Target, a helix-turn-helix transcriptional regulator from Eubacteriales: MDYVDLGRRIRKQRTQRGWTQEALAERVNVSTSFVGHVERGTRKASLETLVSIANVLDVSLDYLLSGSMNSSVIGPMPRGLSTQQRTALKEILTTIQDNLSEWEKDEP

Starting nanobody, numbered sequentially along the chain: QVQLVESGGGLVQVGGSLRLSCVVSGSIFSLNTMGWYRQAPGKRREMVADITSRGLPYYAGSVKGRFTISRDNAKKTSYLQMNNVKPEDTGVYYCRLLSSSGYWGQGTQVTVSS

Computed backbone of the complex, before any changes:
Amino acid sequence: MDYVDLGRRIRKQRTQRGWTQEALAERVNVSTSFVGHVERGTRKASLETLVSIANVLDVSLDYLLSGSMNSSVIGPMPRGLSTQQRTALKEILTTIQDNLSEWEKDEP
Amino acid sequence: QVQLVESGGGLVQVGGSLRLSCVVSGSIFSLNTMGWYRQAPGKRREMVADITSRGLPYYAGSVKGRFTISRDNAKKTSYLQMNNVKPEDTGVYYCRLLSSSGYWGQGTQVTVSS
Repeated sequence: MDYVDLGRRIRKQRTQRGWTQEALAERVNVSTSFVGHVERGTRKASLETLVSIANVLDVSLDYLLSGSMNSSVIGPMPRGLSTQQRTALKEILTTIQDNLSEWEKDEP
Repeated sequence: QVQLVESGGGLVQVGGSLRLSCVVSGSIFSLNTMGWYRQAPGKRREMVADITSRGLPYYAGSVKGRFTISRDNAKKTSYLQMNNVKPEDTGVYYCRLLSSSGYWGQGTQVTVSS
């Protein structure tokens, strides 16, 4: 499990909404300190807490866990994909997600 | 092009009720968290309520129990039902898509009078 990648995705979605760590913590009913640890990848959220975070951020659990998944987003994947193939697919999916977020981003 | 248009604002007596609507034109409504914000004269714009694409609501403490946020994805509309209004609820109310782009409506004035 890549907890650093998970934490980075949580932080990205929180900051895009203009929320402080305290604001996210209140919505999820955890401490602000816990949100900080999860975002840095230094603490493991329970499945229940991670589902709550995904729901509050209005994103899929698959998105948040995509740095740790072998294959996840396009439906059934052929079994036996090589490491290079999985890496390429993850990069494509991440690029799509990042571009969608960037296209919806409010201009300062 | 995404546009948000608020309606339903106006004058309401203390303790009364008012329902605000926000109609979104564009293709991204069903994927977005919808929010309502307000701004009193001389104050910063503040969050009032938001609701996720799947219907999970969240309220500022000052309005919890008095206001209800809802959405109708088929109509691309978000609603803010304001009950038991107070003088401090006076301000311009804006709807917002909480996407990374942060689209805002033009605002609708709500004035609470005694």

Every structure and outcome here is computed, with a prediction deciding each verdict in place of a laboratory measurement.

## Candidate 1

Q: The binder's Leu56 rests against target Asn55 and Val56, and its Leu98 against target Arg17. Is replacing leucine 56 with serine and leucine 98 with valine an upgrade?

A: No, it's a large predicted downgrade. No reliable complex emerges. Both side chains shrink, probably giving up nonpolar contact, though either could be responsible.

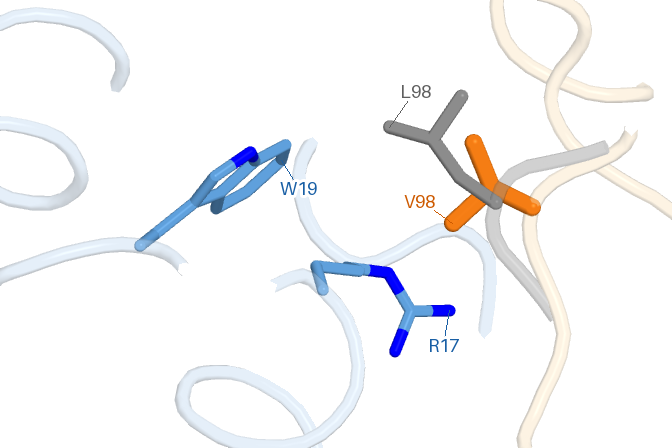
Leucine 98 to valine near target Arg17 and Trp19, with the old side chain gray, the new one orange and target residues blue. Only one of the repeated predictions is pictured each time, with dashes for its possible hydrogen bonds; the discussion ignores those that don't recur across predictions.

## Candidate 2

Q: Binder Leu98 meets target Arg17, and binder Ser101 hydrogen-bonds to the backbone of target Glu104. Do leucine 98 to aspartate and serine 101 to asparagine make a weaker or stronger partner?

A: Much weaker, the prediction says, with no dependable placement. Aspartate could pair with arginine, but may be a poor substitute for leucine's greasy surface. The asparagine's share is unknown.

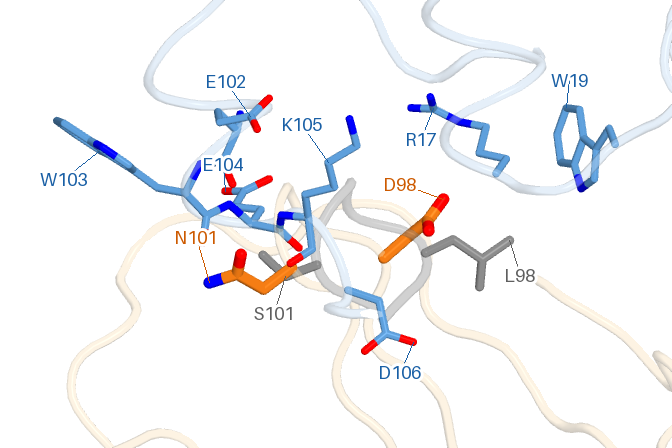
Leucine 98 to aspartate and serine 101 to asparagine, with target Arg17, Trp19 and Glu104.

## Candidate 3

Q: Binder Thr52 lies against target Asp58, while binder Gly102 makes no lasting contact. What follows from threonine 52 to lysine with glycine 102 to threonine?

A: Far weaker predicted engagement. The binder finds no convincing position. Lysine may be too long here despite its complementary charge, or losing glycine may strain the CDR3 loop.

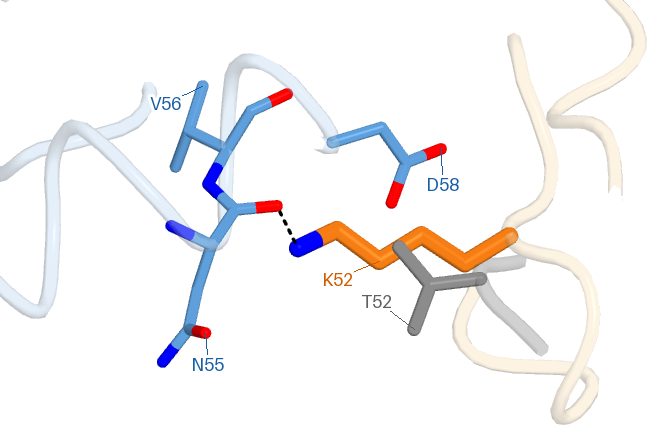
Threonine 52 to lysine, with target Asn55, Val56 and Asp58.

## Candidate 4

Q: Binder Ser53 hydrogen-bonds to target Asp58 through side chain and backbone, and binder Leu56 touches target Asn55 and Val56. Is the design improved by serine 53 to glutamate and leucine 56 to phenylalanine?

A: It appears not; predicted binding worsens sharply. The arrangement becomes uncertain. Glutamate would plausibly repel the aspartate, and phenylalanine may also crowd its neighbors.

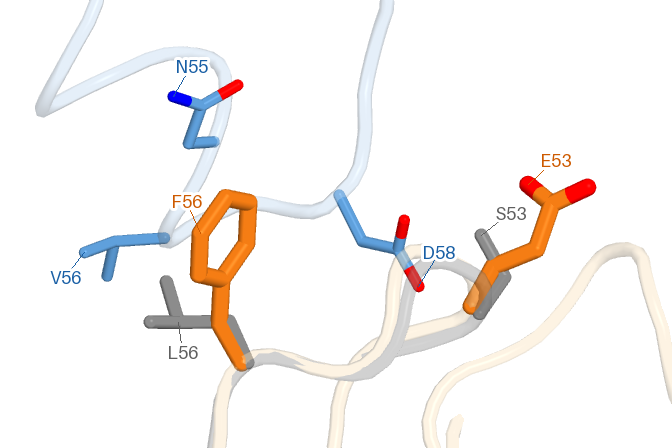
Serine 53 to glutamate and leucine 56 to phenylalanine, with target Asn55, Val56 and Asp58.

## Candidate 5

Q: Binder Ser99 only grazes target Gln16 and Glu104. Is serine 99 to valine an upgrade?

A: No, it's predicted to be a sideways move. The binder repositions and valine brushes only Gln16, so this position seems to contribute little. The starting sequence remains the best design so far.

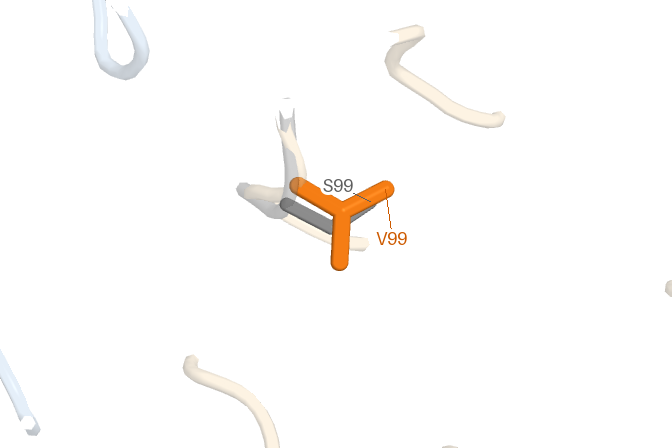
Serine 99 to valine, with no target residue close enough to draw.

## Candidate 6

Q: Binder Thr33 hydrogen-bonds to target Asp58 through side chain and backbone, and binder Ser100 touches target Gln16. Do threonine 33 to histidine and serine 100 to aspartate make a weaker or stronger partner?

A: Far weaker, by prediction, and without a credible complex. Histidine's ring probably cannot reproduce threonine's close hydrogen bonding, although the added negative charge could also matter.

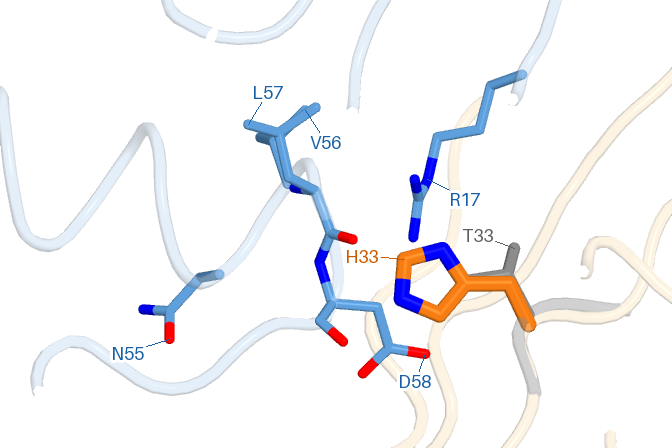
Threonine 33 to histidine, with target Arg17, Val56 and Asp58.

## Candidate 7

Q: Binder Asn32 skims target Asp58. Binder Tyr58 hydrogen-bonds to target Glu26 and leans on target Arg27. What follows from asparagine 32 to threonine with tyrosine 58 to leucine?

A: Much weaker computed engagement. No trustworthy placement results. Losing the flat ring against arginine is the likelier cause, but the replacements are not separated.

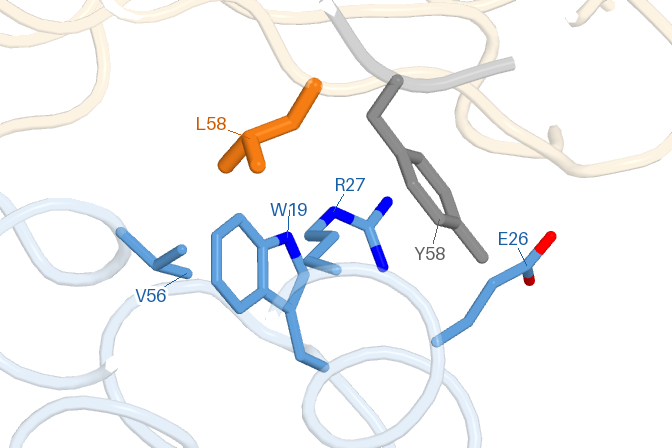
Tyrosine 58 to leucine, with target Trp19, Glu26, Arg27 and Val56.

## Candidate 8

Q: Binder Tyr58 again contacts target Glu26 and Arg27. Is the design improved by tyrosine 58 to lysine alone?

A: It appears not; modelled binding worsens greatly. The binder cannot be placed reliably. Lysine might reach Glu26, but it lacks a ring and brings positive charge close to Arg27.

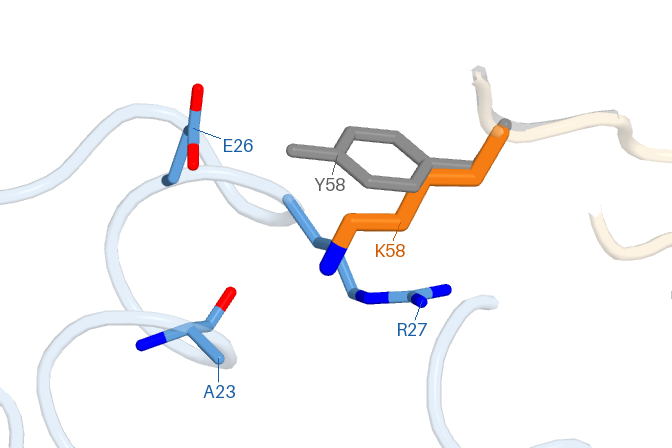
Tyrosine 58 to lysine, with target Ala23, Glu26 and Arg27.

## Candidate 9

Q: Binder Ser53 donates hydrogen bonds to target Asp58. Is serine 53 to threonine an upgrade?

A: No, the prediction calls it a sideways move, and serine stays. Threonine keeps both bonds and adds contact with Asp58. As the binder resettles, its Leu31 meets target Trp103, but its Thr33 loses the backbone bond to Asp58. Gains and losses may cancel.

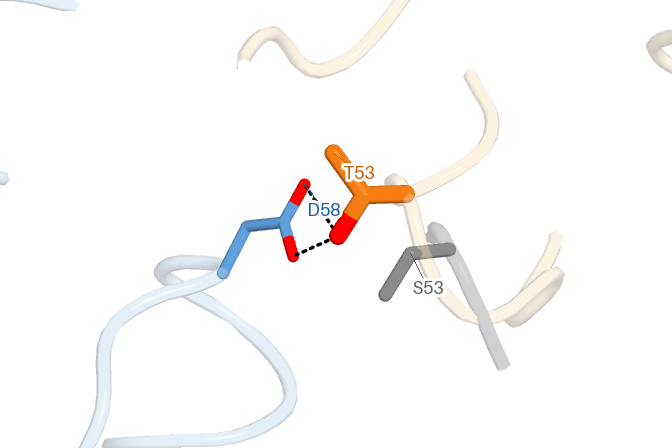
Serine 53 to threonine, with target Asp58.

## Candidate 10

Q: Binder Tyr58 offers a hydrogen bond to target Glu26 and its ring to target Arg27. Does tyrosine 58 to phenylalanine make a weaker or stronger partner?

A: Stronger, according to the prediction, and this becomes the best design so far. The hydrogen bond goes, the binder adjusts, and the ring lies against both Glu26 and Arg27. The ring apparently matters more than the hydroxyl, whose bond may not repay the cost of shedding water.

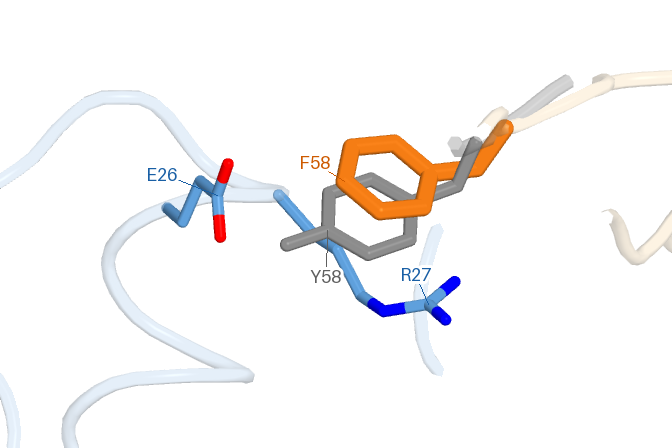
Tyrosine 58 to phenylalanine, with target Glu26 and Arg27.

## Candidate 11

Q: Binder Phe58 now rests on target Glu26 and Arg27, while binder Tyr103 has no regular partner. What follows from phenylalanine 58 to valine with tyrosine 103 to glutamine?

A: Far weaker expected engagement. No dependable complex forms in the model. Valine is probably too short to cover those side chains, though losing Tyr103 could also unsettle CDR3.

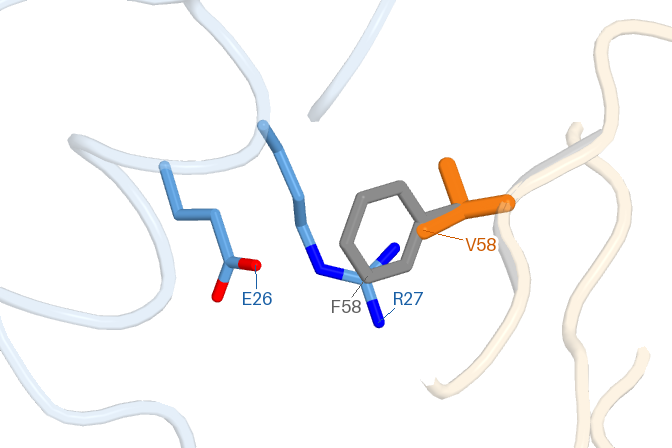
Phenylalanine 58 to valine, with target Glu26 and Arg27.

## Candidate 12

Q: Binder Ser30, in CDR1, makes no consistent contact with the target. Is the design improved by serine 30 to threonine?

A: It appears not; predicted binding worsens. The binder moves, yet threonine finds no steady partner either. The contacts don't explain this loss.

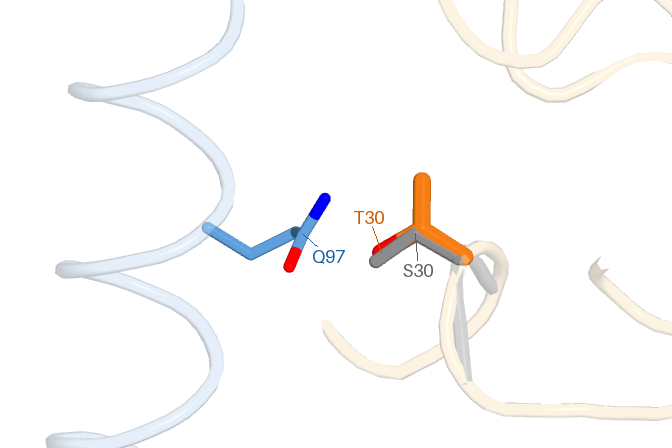
Serine 30 to threonine, with target Gln97.

## Candidate 13

Q: Binder Arg96 and Ser99 each lightly brush target Gln16 and Arg17. Is arginine 96 to tyrosine with serine 99 to asparagine an upgrade?

A: No, it's a computed downgrade. The binder sits differently, and neither new residue keeps hold of the target. Arginine's reach and hydrogen-bond donors may be missed, but the pair leaves that open.

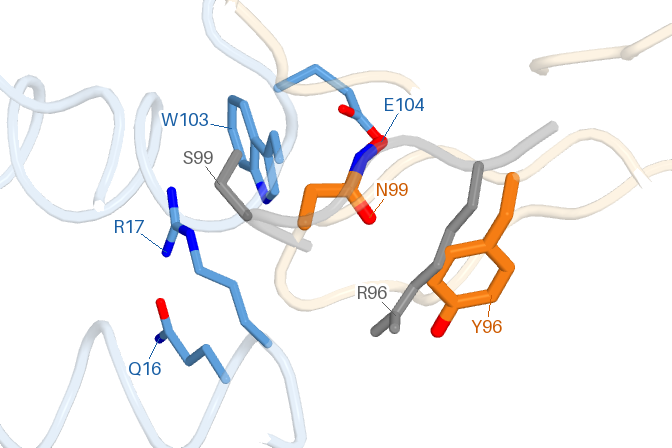
Arginine 96 to tyrosine and serine 99 to asparagine, with target Gln16, Arg17, Trp103 and Glu104.

## Candidate 14

Q: Binder Thr52 sits against target Asp58. Does threonine 52 to alanine make a weaker or stronger partner?

A: Much weaker, in the model, which no longer settles on a placement. Alanine probably leaves a gap beside the aspartate. Together with the earlier lysine candidate, this suggests threonine's size and shape suit the spot.

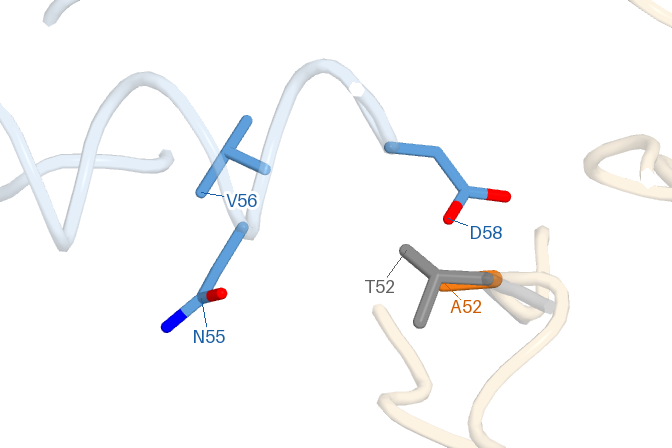
Threonine 52 to alanine, with target Asn55, Val56 and Asp58.

## Candidate 15

Q: Binder Ser53 holds target Asp58 by hydrogen bonds. What follows from serine 53 to tyrosine?

A: Far weaker predicted engagement. The complex becomes doubtful. Tyrosine also carries a hydroxyl, but at the end of a bulky ring, probably too far out to bond as serine and threonine do.

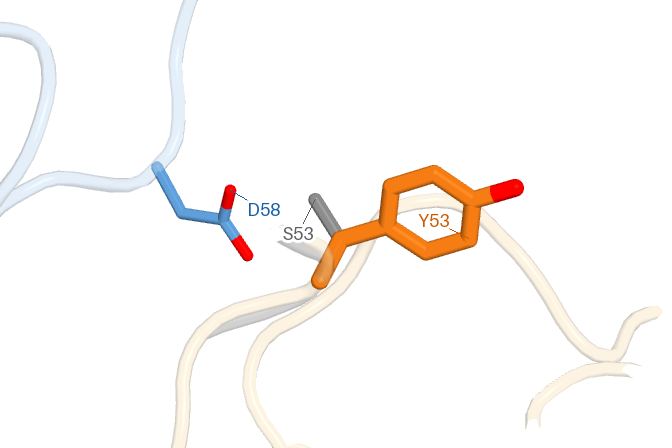
Serine 53 to tyrosine, with target Asp58.

## Candidate 16

Q: Binder Asn32 just reaches target Asp58, and binder Ser99 grazes target Gln16 and Arg17. Is the design improved by asparagine 32 to lysine and serine 99 to asparagine?

A: It appears so; predicted binding improves, and both replacements join Phe58 in the best design so far. With the binder repositioned, Lys32 presses against Asp58, while Asn99 merely skims Gln16. Positive charge beside the aspartate is a plausible reason, although no salt bridge is seen and lysine is never tried alone.

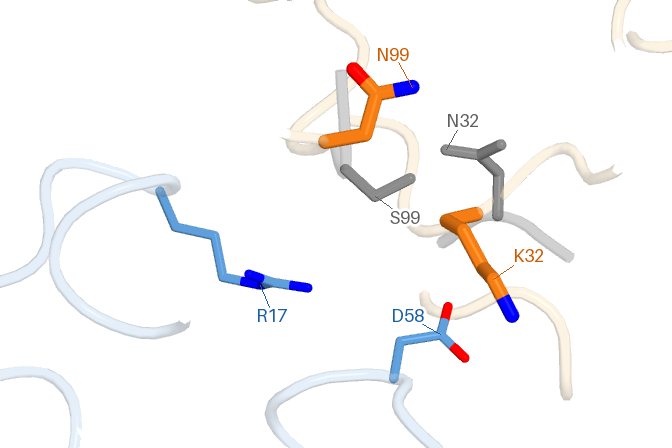
Asparagine 32 to lysine and serine 99 to asparagine, with target Arg17 and Asp58.

## Candidate 17

Q: Binder Ile28 has no stable target contact, and binder Leu56 now rests on target Val56. Is isoleucine 28 to asparagine with leucine 56 to tyrosine an upgrade?

A: No, it's a steep predicted downgrade. The binder shifts, and neither new residue engages the target consistently. Losing the nonpolar contact with Val56 may be the cause, though Ile28 could help shape CDR1.

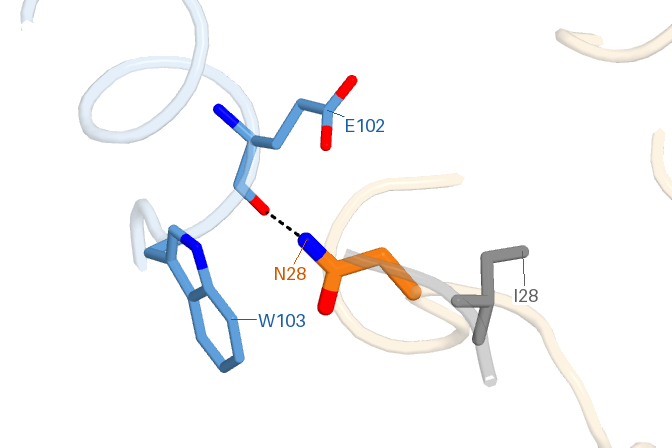
Isoleucine 28 to asparagine, with target Glu102 and Trp103.

## Candidate 18

Q: Binder Phe58 covers target Glu26 and Arg27. Does phenylalanine 58 to aspartate make a weaker or stronger partner?

A: Far weaker, the computation says, with no reliable arrangement. Aspartate removes the ring and could repel Glu26. Neither charge has substituted for an aromatic side chain here.

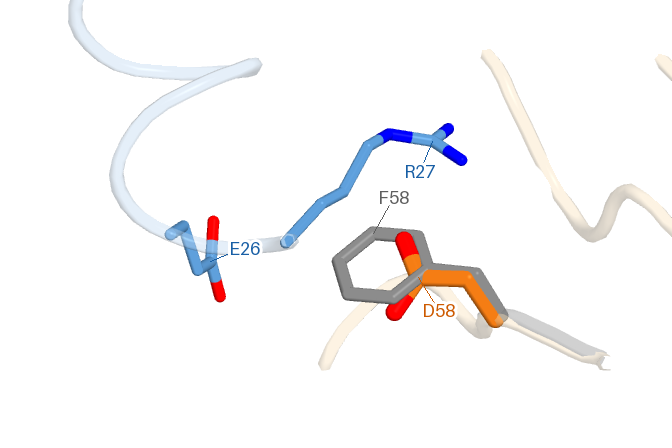
Phenylalanine 58 to aspartate, with target Glu26 and Arg27.

## Candidate 19

Q: Binder Ser53 still bonds to target Asp58 through both hydroxyl and backbone. What follows from serine 53 to arginine?

A: Much weaker predicted engagement. Only the backbone bond survives, the binder moves, and its Arg96 loses a hydrogen bond to the backbone of target Gln16. Despite its favorable charge, arginine seems too long for this site.

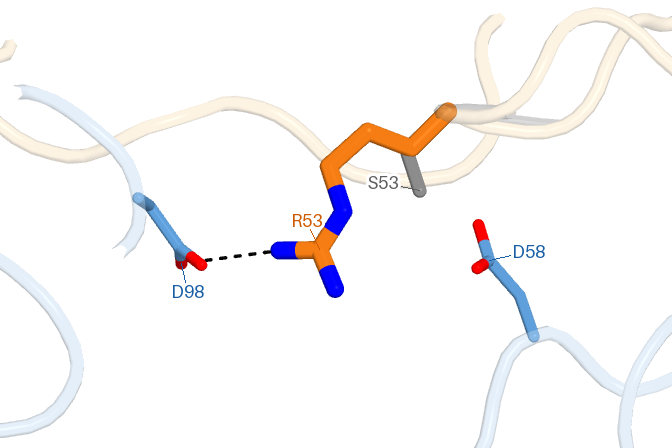
Serine 53 to arginine, with target Asp58 and Asp98.

## What this target wants

The best design overall is candidate 16, carrying tyrosine 58 to phenylalanine, asparagine 32 to lysine and serine 99 to asparagine. It is predicted to bind far better than the start, with moderate confidence in the interface.

Final sequence: QVQLVESGGGLVQVGGSLRLSCVVSGSIFSLKTMGWYRQAPGKRREMVADITSRGLPFYAGSVKGRFTISRDNAKKTSYLQMNNVKPEDTGVYYCRLLNSSGYWGQGTQVTVSS

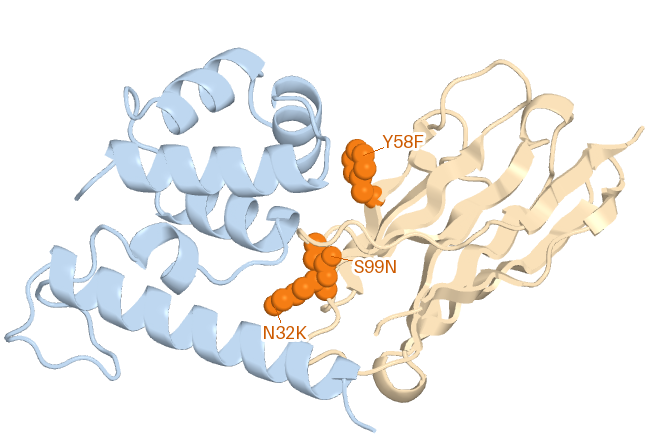
The final complex, with the target pale blue, the binder pale orange and the side chains that differ from the start as orange spheres.

The predictions favor surrounding the target's loop residue Asp58 with small hydroxyl side chains: threonine at binder positions 33 and 52, and serine or threonine at 53. Lysine at neighboring position 32 may help. At the target's helical Glu26 and Arg27, they favor an aromatic ring at binder position 58, phenylalanine over tyrosine, alongside the salt bridge from binder Asp50 to Arg27.

They also support keeping binder Leu56 against target Val56, Leu98 against target Arg17 and Trp19, and Arg96 bonded to the backbone of target Gln16 and Arg17, though these positions change only in paired replacements. Binder Phe29 adds contact with target Glu104.

The predictions argue against bulky side chains at binder position 53, alanine at 52, threonine at 30, and losing the ring at 58. On this surface, an opposite charge does not appear to make up for a poor fit.